# Tuning a nanobody against ribosomal protein uL30

The starting design is a nanobody modelled with its CDR2 and CDR3 loops against a patch of loops and helices on large ribosomal subunit protein uL30 from Methanothrix thermoacetophila.

Target sequence: MYAIIRLRGEVNTKPAIRDTLSMLRLHRVNHCVFVREDEHYRGMIQVVKDYVAWGKADADLLTMILEKRGRLSGNRRLTDEVVREISPYKSIRELAEAVCAGAASLKDFGIKPVFRLHPPRKGHRGIKKTVKEGGELGYHESIAELIKKMR

Starting nanobody: EVQLVESGGGLVQPGGSLTLSCAASGFSVSTHSYAWYRQAPGKKRELVAGITIRDYTNYADSVKGRFTISRDNAKNSVYLQMNSLRAEDTAVYYCAAFESDPARKTRRMYWGQGTLVTVSS

Predicted starting complex, target first:
Amino acid sequence: MYAIIRLRGEVNTKPAIRDTLSMLRLHRVNHCVFVREDEHYRGMIQVVKDYVAWGKADADLLTMILEKRGRLSGNRRLTDEVVREISPYKSIRELAEAVCAGAASLKDFGIKPVFRLHPPRKGHRGIKKTVKEGGELGYHESIAELIKKMR
Amino acid sequence: EVQLVESGGGLVQPGGSLTLSCAASGFSVSTHSYAWYRQAPGKKRELVAGITIRDYTNYADSVKGRFTISRDNAKNSVYLQMNSLRAEDTAVYYCAAFESDPARKTRRMYWGQGTLVTVSS
Repeated sequence: MYAIIRLRGEVNTKPAIRDTLSMLRLHRVNHCVFVREDEHYRGMIQVVKDYVAWGKADADLLTMILEKRGRLSGNRRLTDEVVREISPYKSIRELAEAVCAGAASLKDFGIKPVFRLHPPRKGHRGIKKTVKEGGELGYHESIAELIKKMR
Repeated sequence: EVQLVESGGGLVQPGGSLTLSCAASGFSVSTHSYAWYRQAPGKKRELVAGITIRDYTNYADSVKGRFTISRDNAKNSVYLQMNSLRAEDTAVYYCAAFESDPARKTRRMYWGQGTLVTVSS
């Protein structure tokens, strides 16, 4: 899976970029989504490349985010007990492993697909510079490290 | 409106086989995730097997390799094939469906009435 975090607002944003951010459900800065690793989502990431941080996500990362931020419609917090009520899985980890393997999606169980992350305690390093340039834009070898600062 | 009706329970010898059926009405079996649970006397109800909308399956460790969950969309039914049965498999078996309607504010399970499986010499 890819994790995608919106870093920049909409001021003077081209319509194609705004539309693509909306299609990704990234309506606000510091919102995070998890998407399949396919050509469709790679194309969308390319369109919004100057507005997002992104990288590969595994079951460990998704489990942590679901434990901290996971919610159903109606704002009910996700717990292992809730997972057993909504799915054939015993825990958040089992559900996250299934989602990462493509066996299920978060929508299949009514889990909100967008995660509201906190800004990092000291702010982002730079929202207009790439990772190579010392900022946060674009591809992260370990997107988990950024997300952990924003949990 | 949603109903799940289990059948196929009974008395079987150790090492034997049994097929449980769960007939669904009020929705299509293809649009929901399902599970089989069991409850032995004096014990908590436990997950036995699950099947997702995407046909991925999962099993309790105690039944892996012996039990198989499946669904038949044409018959609107979910099945549990139980092989190599043991005395500890004796329980009431319940079919469950997981709410899939996006308009529902509260996620919940739908349950059948249960079917008794007794594994005894």

Numbering runs sequentially along each chain, without an antibody scheme. In CDR2, T52 and N58 hydrogen-bond to the target backbone at A103 and P88, R54 forms a salt bridge with target D108, and Y56 covers target G102 and A103. In CDR3, F98 lies across target E85 to P88, R107 rests on target L72 and I86, and M109 meets target E85.

All structures and effects here are computed, and none has been confirmed by experiment. Each round mutates the template, meaning the best design so far.

## Round 1

Problem: What does S28T+Y56S+K105G+R107Y do?

Solution: It comes out far behind in the prediction. Two contacting side chains, Y56 and R107, change together, but without a reliable pose no single mutation can be blamed.

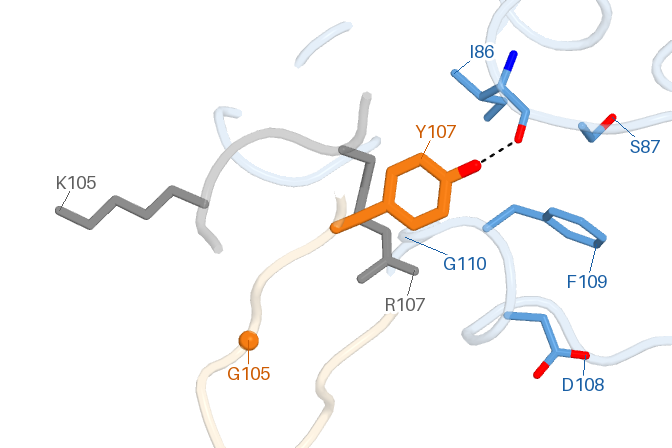
R107Y and K105G near target I86 and F109, with the old binder laid onto the new pose (old side chains gray, new orange, target blue). The close-ups each come from a single predicted structure, whose polar contacts are dashed; the text goes by what most predictions agree on, which may be fewer bonds.

## Round 2

Problem: How does Y34V+R104N fare?

Solution: Predicted binding is unchanged. Y34 and R104 only graze target P88 and S73, and their replacements make no lasting contact, so little seems to be at stake.

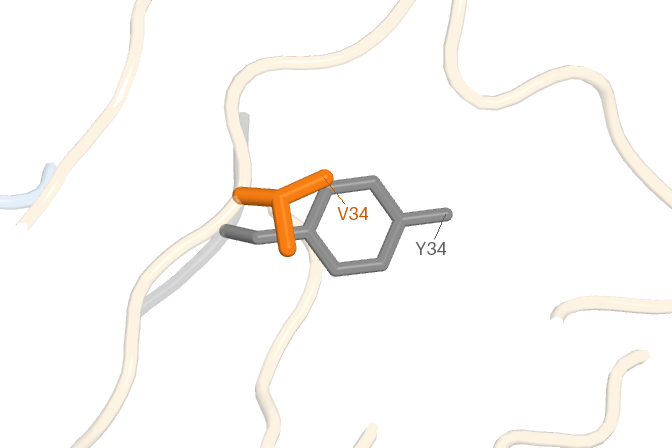
Y34V, with no target residue near enough to draw.

## Round 3

Problem: What follows from R107H?

Solution: It is predicted to be harmless. Histidine keeps arginine's contact with target L72 and trades target I86 for G110, suggesting that a long, charged side chain is optional here.

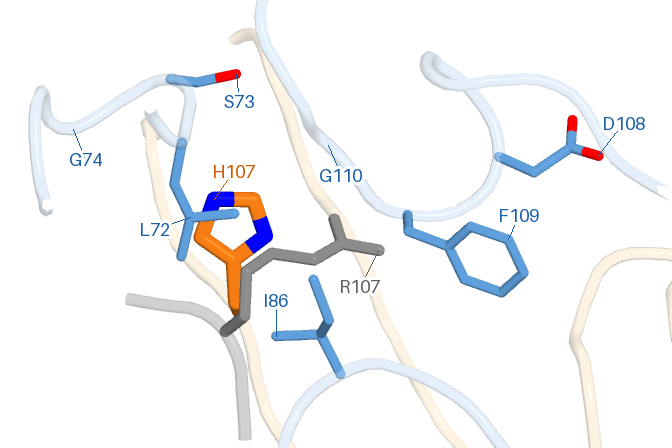
R107H beside target L72, I86 and G110.

## Round 4

Problem: Does M109K make a difference?

Solution: The prediction stays level. Lysine lies against target E85 as methionine does, and adds a hydrogen bond to the backbone of target R84 without evident benefit.

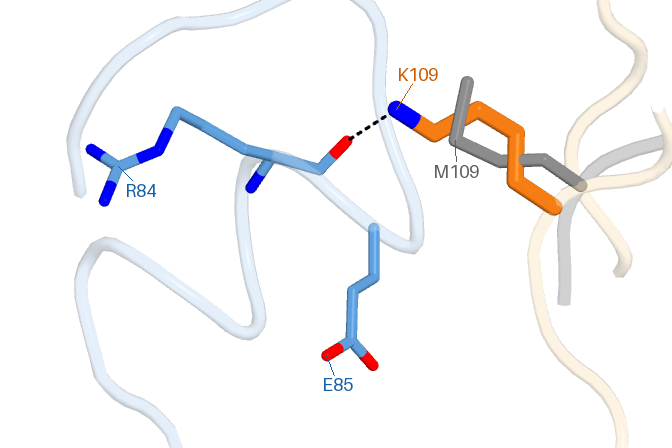
M109K beside target R84 and E85.

## Round 5

Problem: What happens with S33F+T52Y+Y56V+F98D?

Solution: Predicted binding is greatly reduced, and no dependable pose emerges. Replacing the F98 ring with a charge near target E85 and I86 could be costly, as could enlarging T52, but their effects cannot be separated.

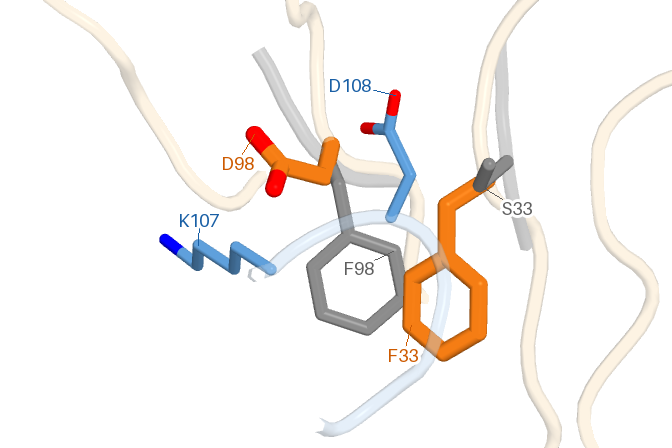
F98D and S33F with target K107 and D108, the old binder overlaid on the new pose.

## Round 6

Problem: Where does S33V+R54M+N58I+F98Y land?

Solution: It draws level in the prediction, with a shifted pose. The binder loses the R54 salt bridge and the N58 hydrogen bond, while V33 settles against target P88, D108 and F109, and Y98 also reaches target F109. Added packing may offset the lost polar contacts.

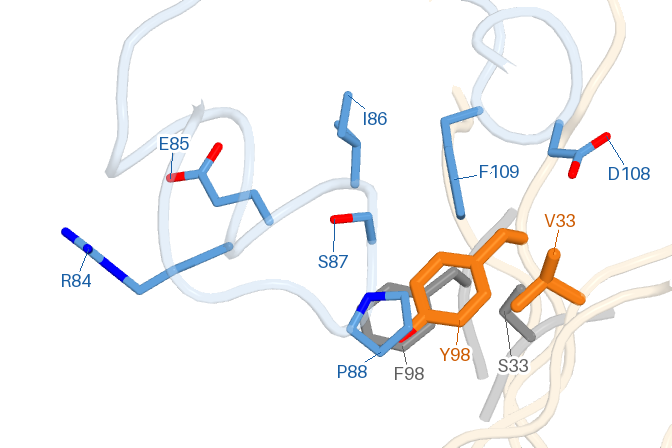
F98Y and S33V among target I86, P88, D108 and F109.

## Round 7

Problem: What is the effect of S100V+K105G+R107H+M109K?

Solution: Predicted binding is improved, and this becomes the template. V100 meets target F109, where serine has no stable contact. H107 and K109 hydrogen-bond to the target backbone at F109 and R84, respectively. Since R107H and M109K are each neutral alone, the gain presumably involves S100V, K105G or the combination.

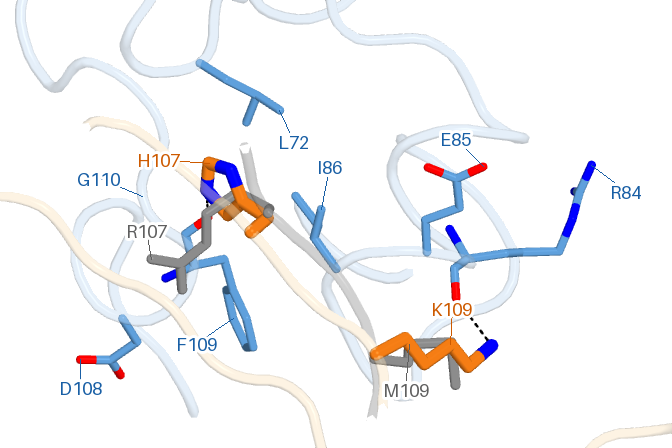
R107H and M109K with target L72, R84, E85 and F109.

## Round 8

Problem: How does Y34M+P102A compare?

Solution: The pair comes out ahead in the prediction and joins the template. M34, like tyrosine, only brushes target P88. A102 now skims target S73, and framework L47 gains contact with target P88. Removing proline may let CDR3 settle, though these small changes do not clearly explain the gain.

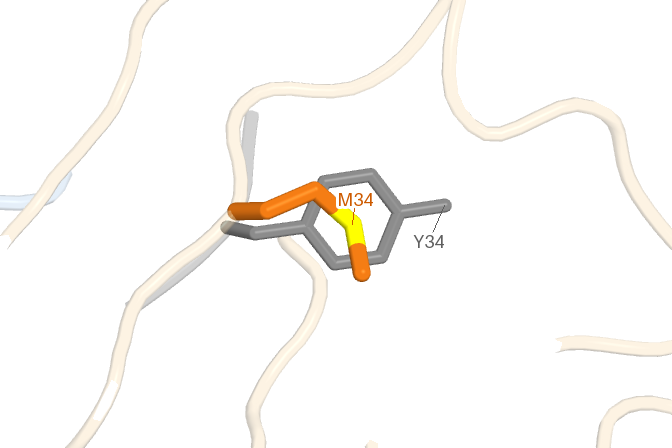
Y34M, with no target residue within drawing distance.

## Round 9

Problem: What does N58L change?

Solution: It is predicted to be harmful. Leucine rests on target P88 and Y89 but cannot make asparagine's hydrogen bond to the P88 backbone. Binder T52 and H107 also lose their bonds to the target backbone, so the cost may be spread across the interface.

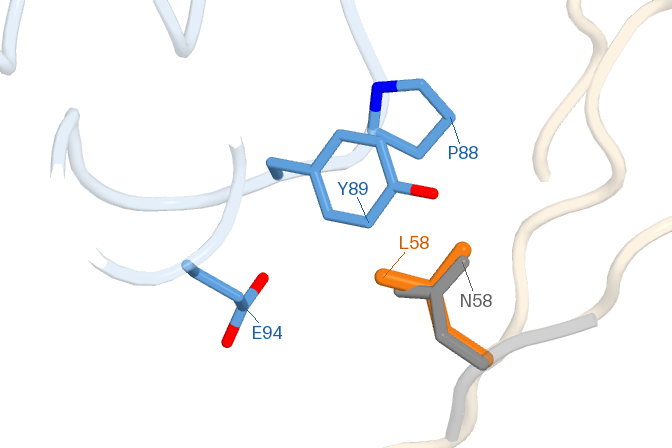
N58L beside target P88, Y89 and E94.

## Round 10

Problem: How does V100R turn out?

Solution: Predicted binding is reduced. Arginine keeps valine's contact with target F109, adds target G110 and bonds to the backbone of target K107, while binder L47 leaves target P88. Confining a long, charged side chain beside an aromatic ring may cost more than the added contacts return.

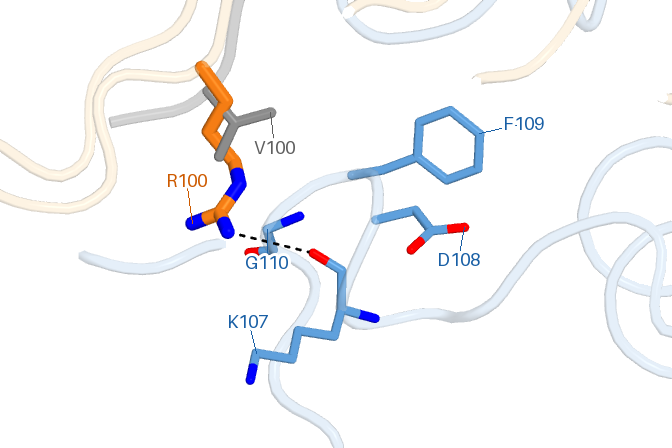
V100R beside target K107, F109 and G110.

## Round 11

Problem: What comes of Y56H+N58W+V100S+H107Y?

Solution: The set falls behind in the prediction. H56, W58 and Y107 form hydrogen bonds with target Y89, E94 and S73. However, the V100 packing fades, and binder positions 52, 58, 107 and 109 lose their former bonds to the target backbone, which may outweigh those gains.

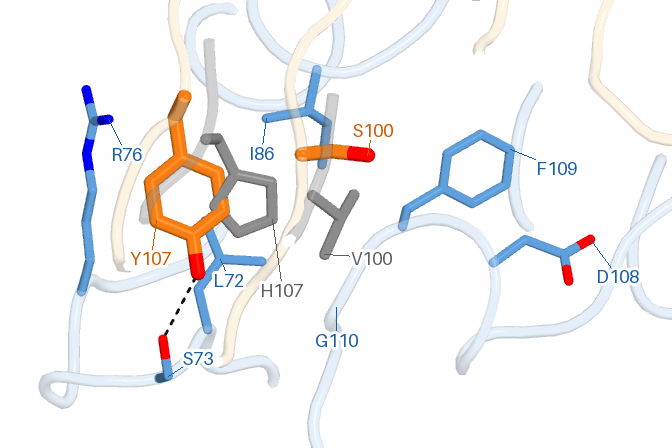
H107Y and V100S near target L72, S73, I86 and F109.

## Round 12

Problem: Does M34Y+G105A alter the picture?

Solution: The pair is predicted to be harmful. Both positions remain at the margin of the interface, but binder L47 loses target P88 and binder T52 loses its bond to target A103. The effect seems indirect and cannot be assigned to either mutation.

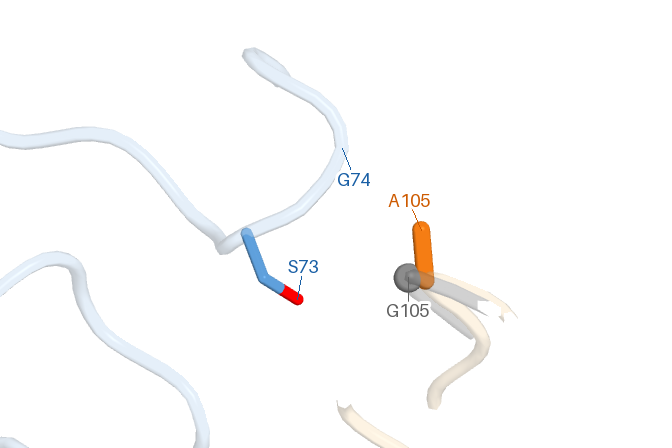
G105A beside target S73 and G74.

## Round 13

Problem: What does H107F do?

Solution: It comes out behind in the prediction. Phenylalanine keeps target L72 and I86 and reaches target R76, V82 and E85, yet cannot bond to the backbone of target F109. With arginine and histidine both tolerated, this site may prefer some polar character.

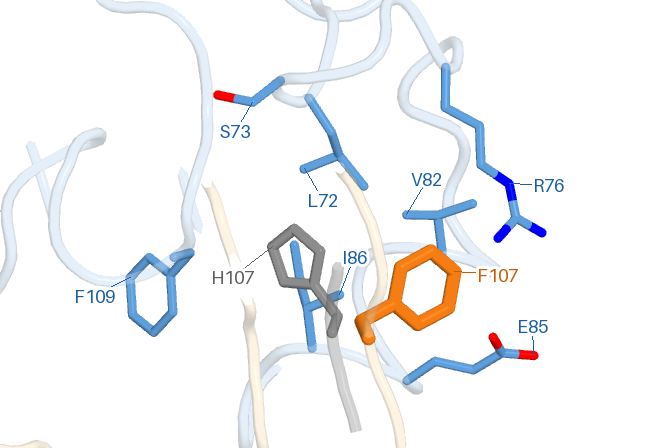
H107F among target L72, R76, V82, E85 and I86.

## Round 14

Problem: How does M34S+T52I fare?

Solution: Predicted binding is slightly reduced. I52 exchanges threonine's bond to target A103 for packing against target P88, Y89, A104 and F109, while S34 stays peripheral. Binder R54 also nears target R36, where like charges may repel.

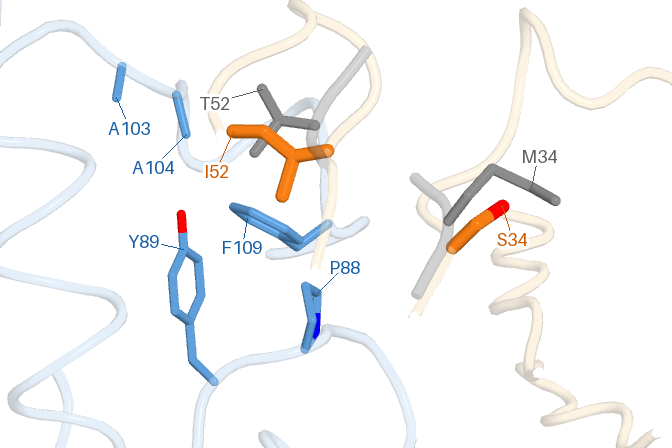
T52I and M34S with target P88, Y89, A103 and F109.

## Round 15

Problem: Where does Y56S+H107Y land?

Solution: Predicted binding is unchanged. S56 keeps target A103 but loses target G102. Y107 still lies on target L72 and I86, and bonds to the target backbone at S73 and G110 instead of F109. Its hydroxyl may supply what phenylalanine lacks.

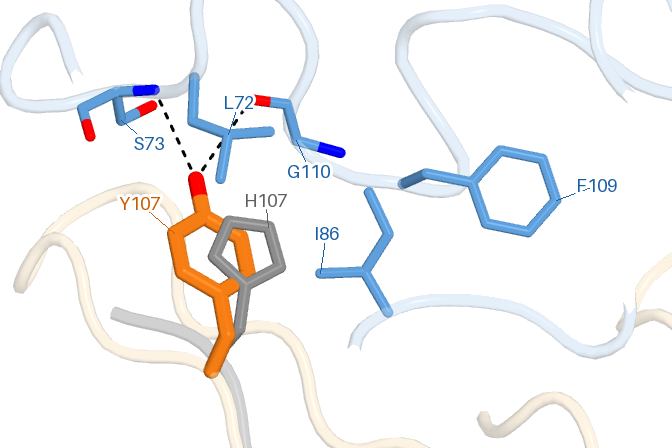
H107Y beside target L72, S73, I86 and G110.

## Round 16

Problem: What about Y56S alone?

Solution: This mutation is predicted to be harmless. Contact with target G102 goes, while binder T52 picks up target Y89. The aromatic ring at binder position 56 appears dispensable.

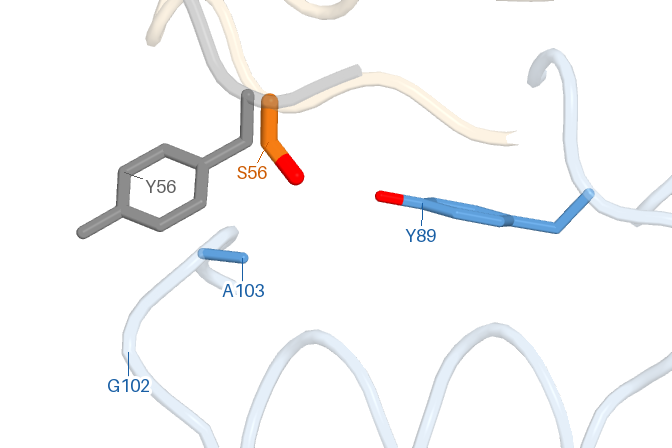
Y56S beside target Y89, G102 and A103.

## Round 17

Problem: What results from Y56G+N58E?

Solution: The pair ties with the template in the prediction. G56 scarcely reaches target A103. E58 stays on target Y89, but gives up the bond to target P88 and sits near the like-charged target E94, with no net penalty apparent.

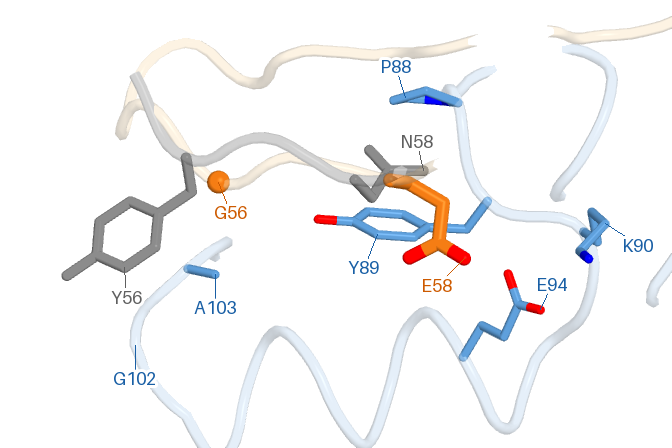
N58E and Y56G near target P88, Y89, E94 and A103.

## Round 18

Problem: What happens with M34Y+F98Y+V100S+H107E?

Solution: It is predicted to be very harmful, and the binder has no trustworthy placement. The set removes the V100 and H107 side chains and introduces a negative charge near acidic target residues. Either could matter, but there are no new contacts to check.

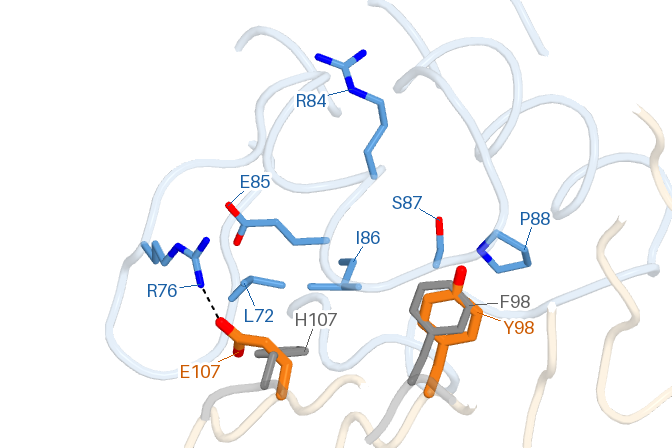
F98Y and H107E with target L72, E85, I86 and P88.

## Round 19

Problem: What about Y56G alone?

Solution: It comes out slightly ahead in the prediction and is kept. The ring's packing on target G102 and A103 largely disappears, and binder R54 loses its bond to target S105. In exchange, T52 meets target Y89, R54 meets target A103, and the A102 backbone bonds to target S73. Glycine may let its neighbors settle closer, and the result hints that N58E carries a small cost in round 17.

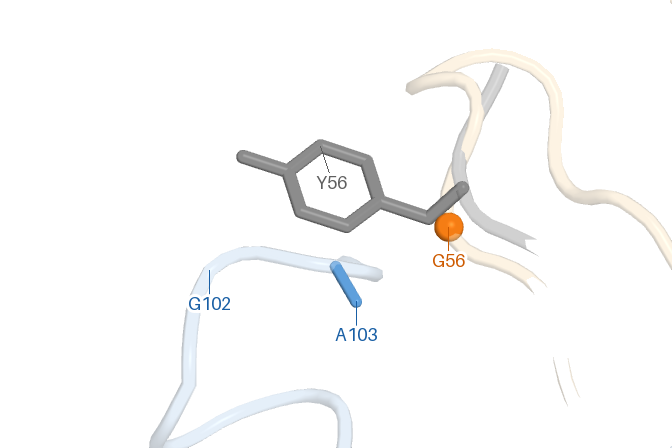
Y56G beside target G102 and A103.

## What this target wants from a binder

The best design carries Y34M+Y56G+S100V+P102A+K105G+R107H+M109K. It comes out far ahead of the start in the prediction, with a confidently modelled interface.

Final nanobody: EVQLVESGGGLVQPGGSLTLSCAASGFSVSTHSMAWYRQAPGKKRELVAGITIRDGTNYADSVKGRFTISRDNAKNSVYLQMNSLRAEDTAVYYCAAFEVDAARGTHRKYWGQGTLVTVSS

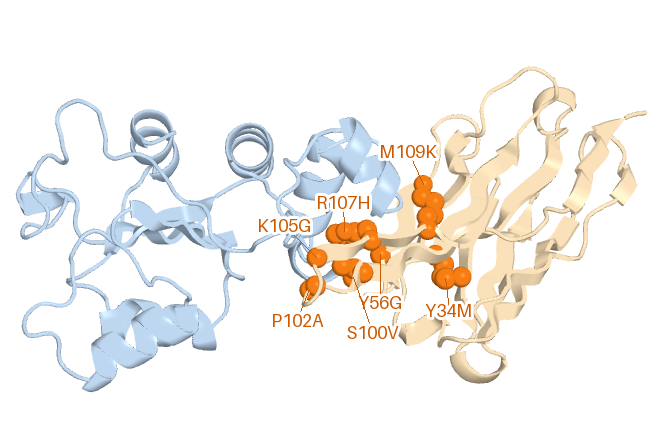
The final complex, with the target pale blue, the binder pale orange and side chains that differ from the start as orange spheres.

In CDR3, the predictions favor an aromatic at 98 over target I86 to P88, and a compact hydrophobic residue at 100 against target F109. Position 107 suits a ring that can hydrogen-bond, such as histidine or tyrosine, beside target L72 and I86. K109 reaches the backbone of target R84. M34, A102 and G105 belong to favorable combinations, though none is tested alone.

In CDR2, they favor the small polar T52 and N58, which bond to the target backbone, with R54 facing target D108. Position 56 needs no side chain.

The predictions argue against leucine at 58, arginine at 100 and phenylalanine at 107. Each touches more of the target yet reduces predicted binding, which suggests that matching the local chemistry matters more here than adding contact.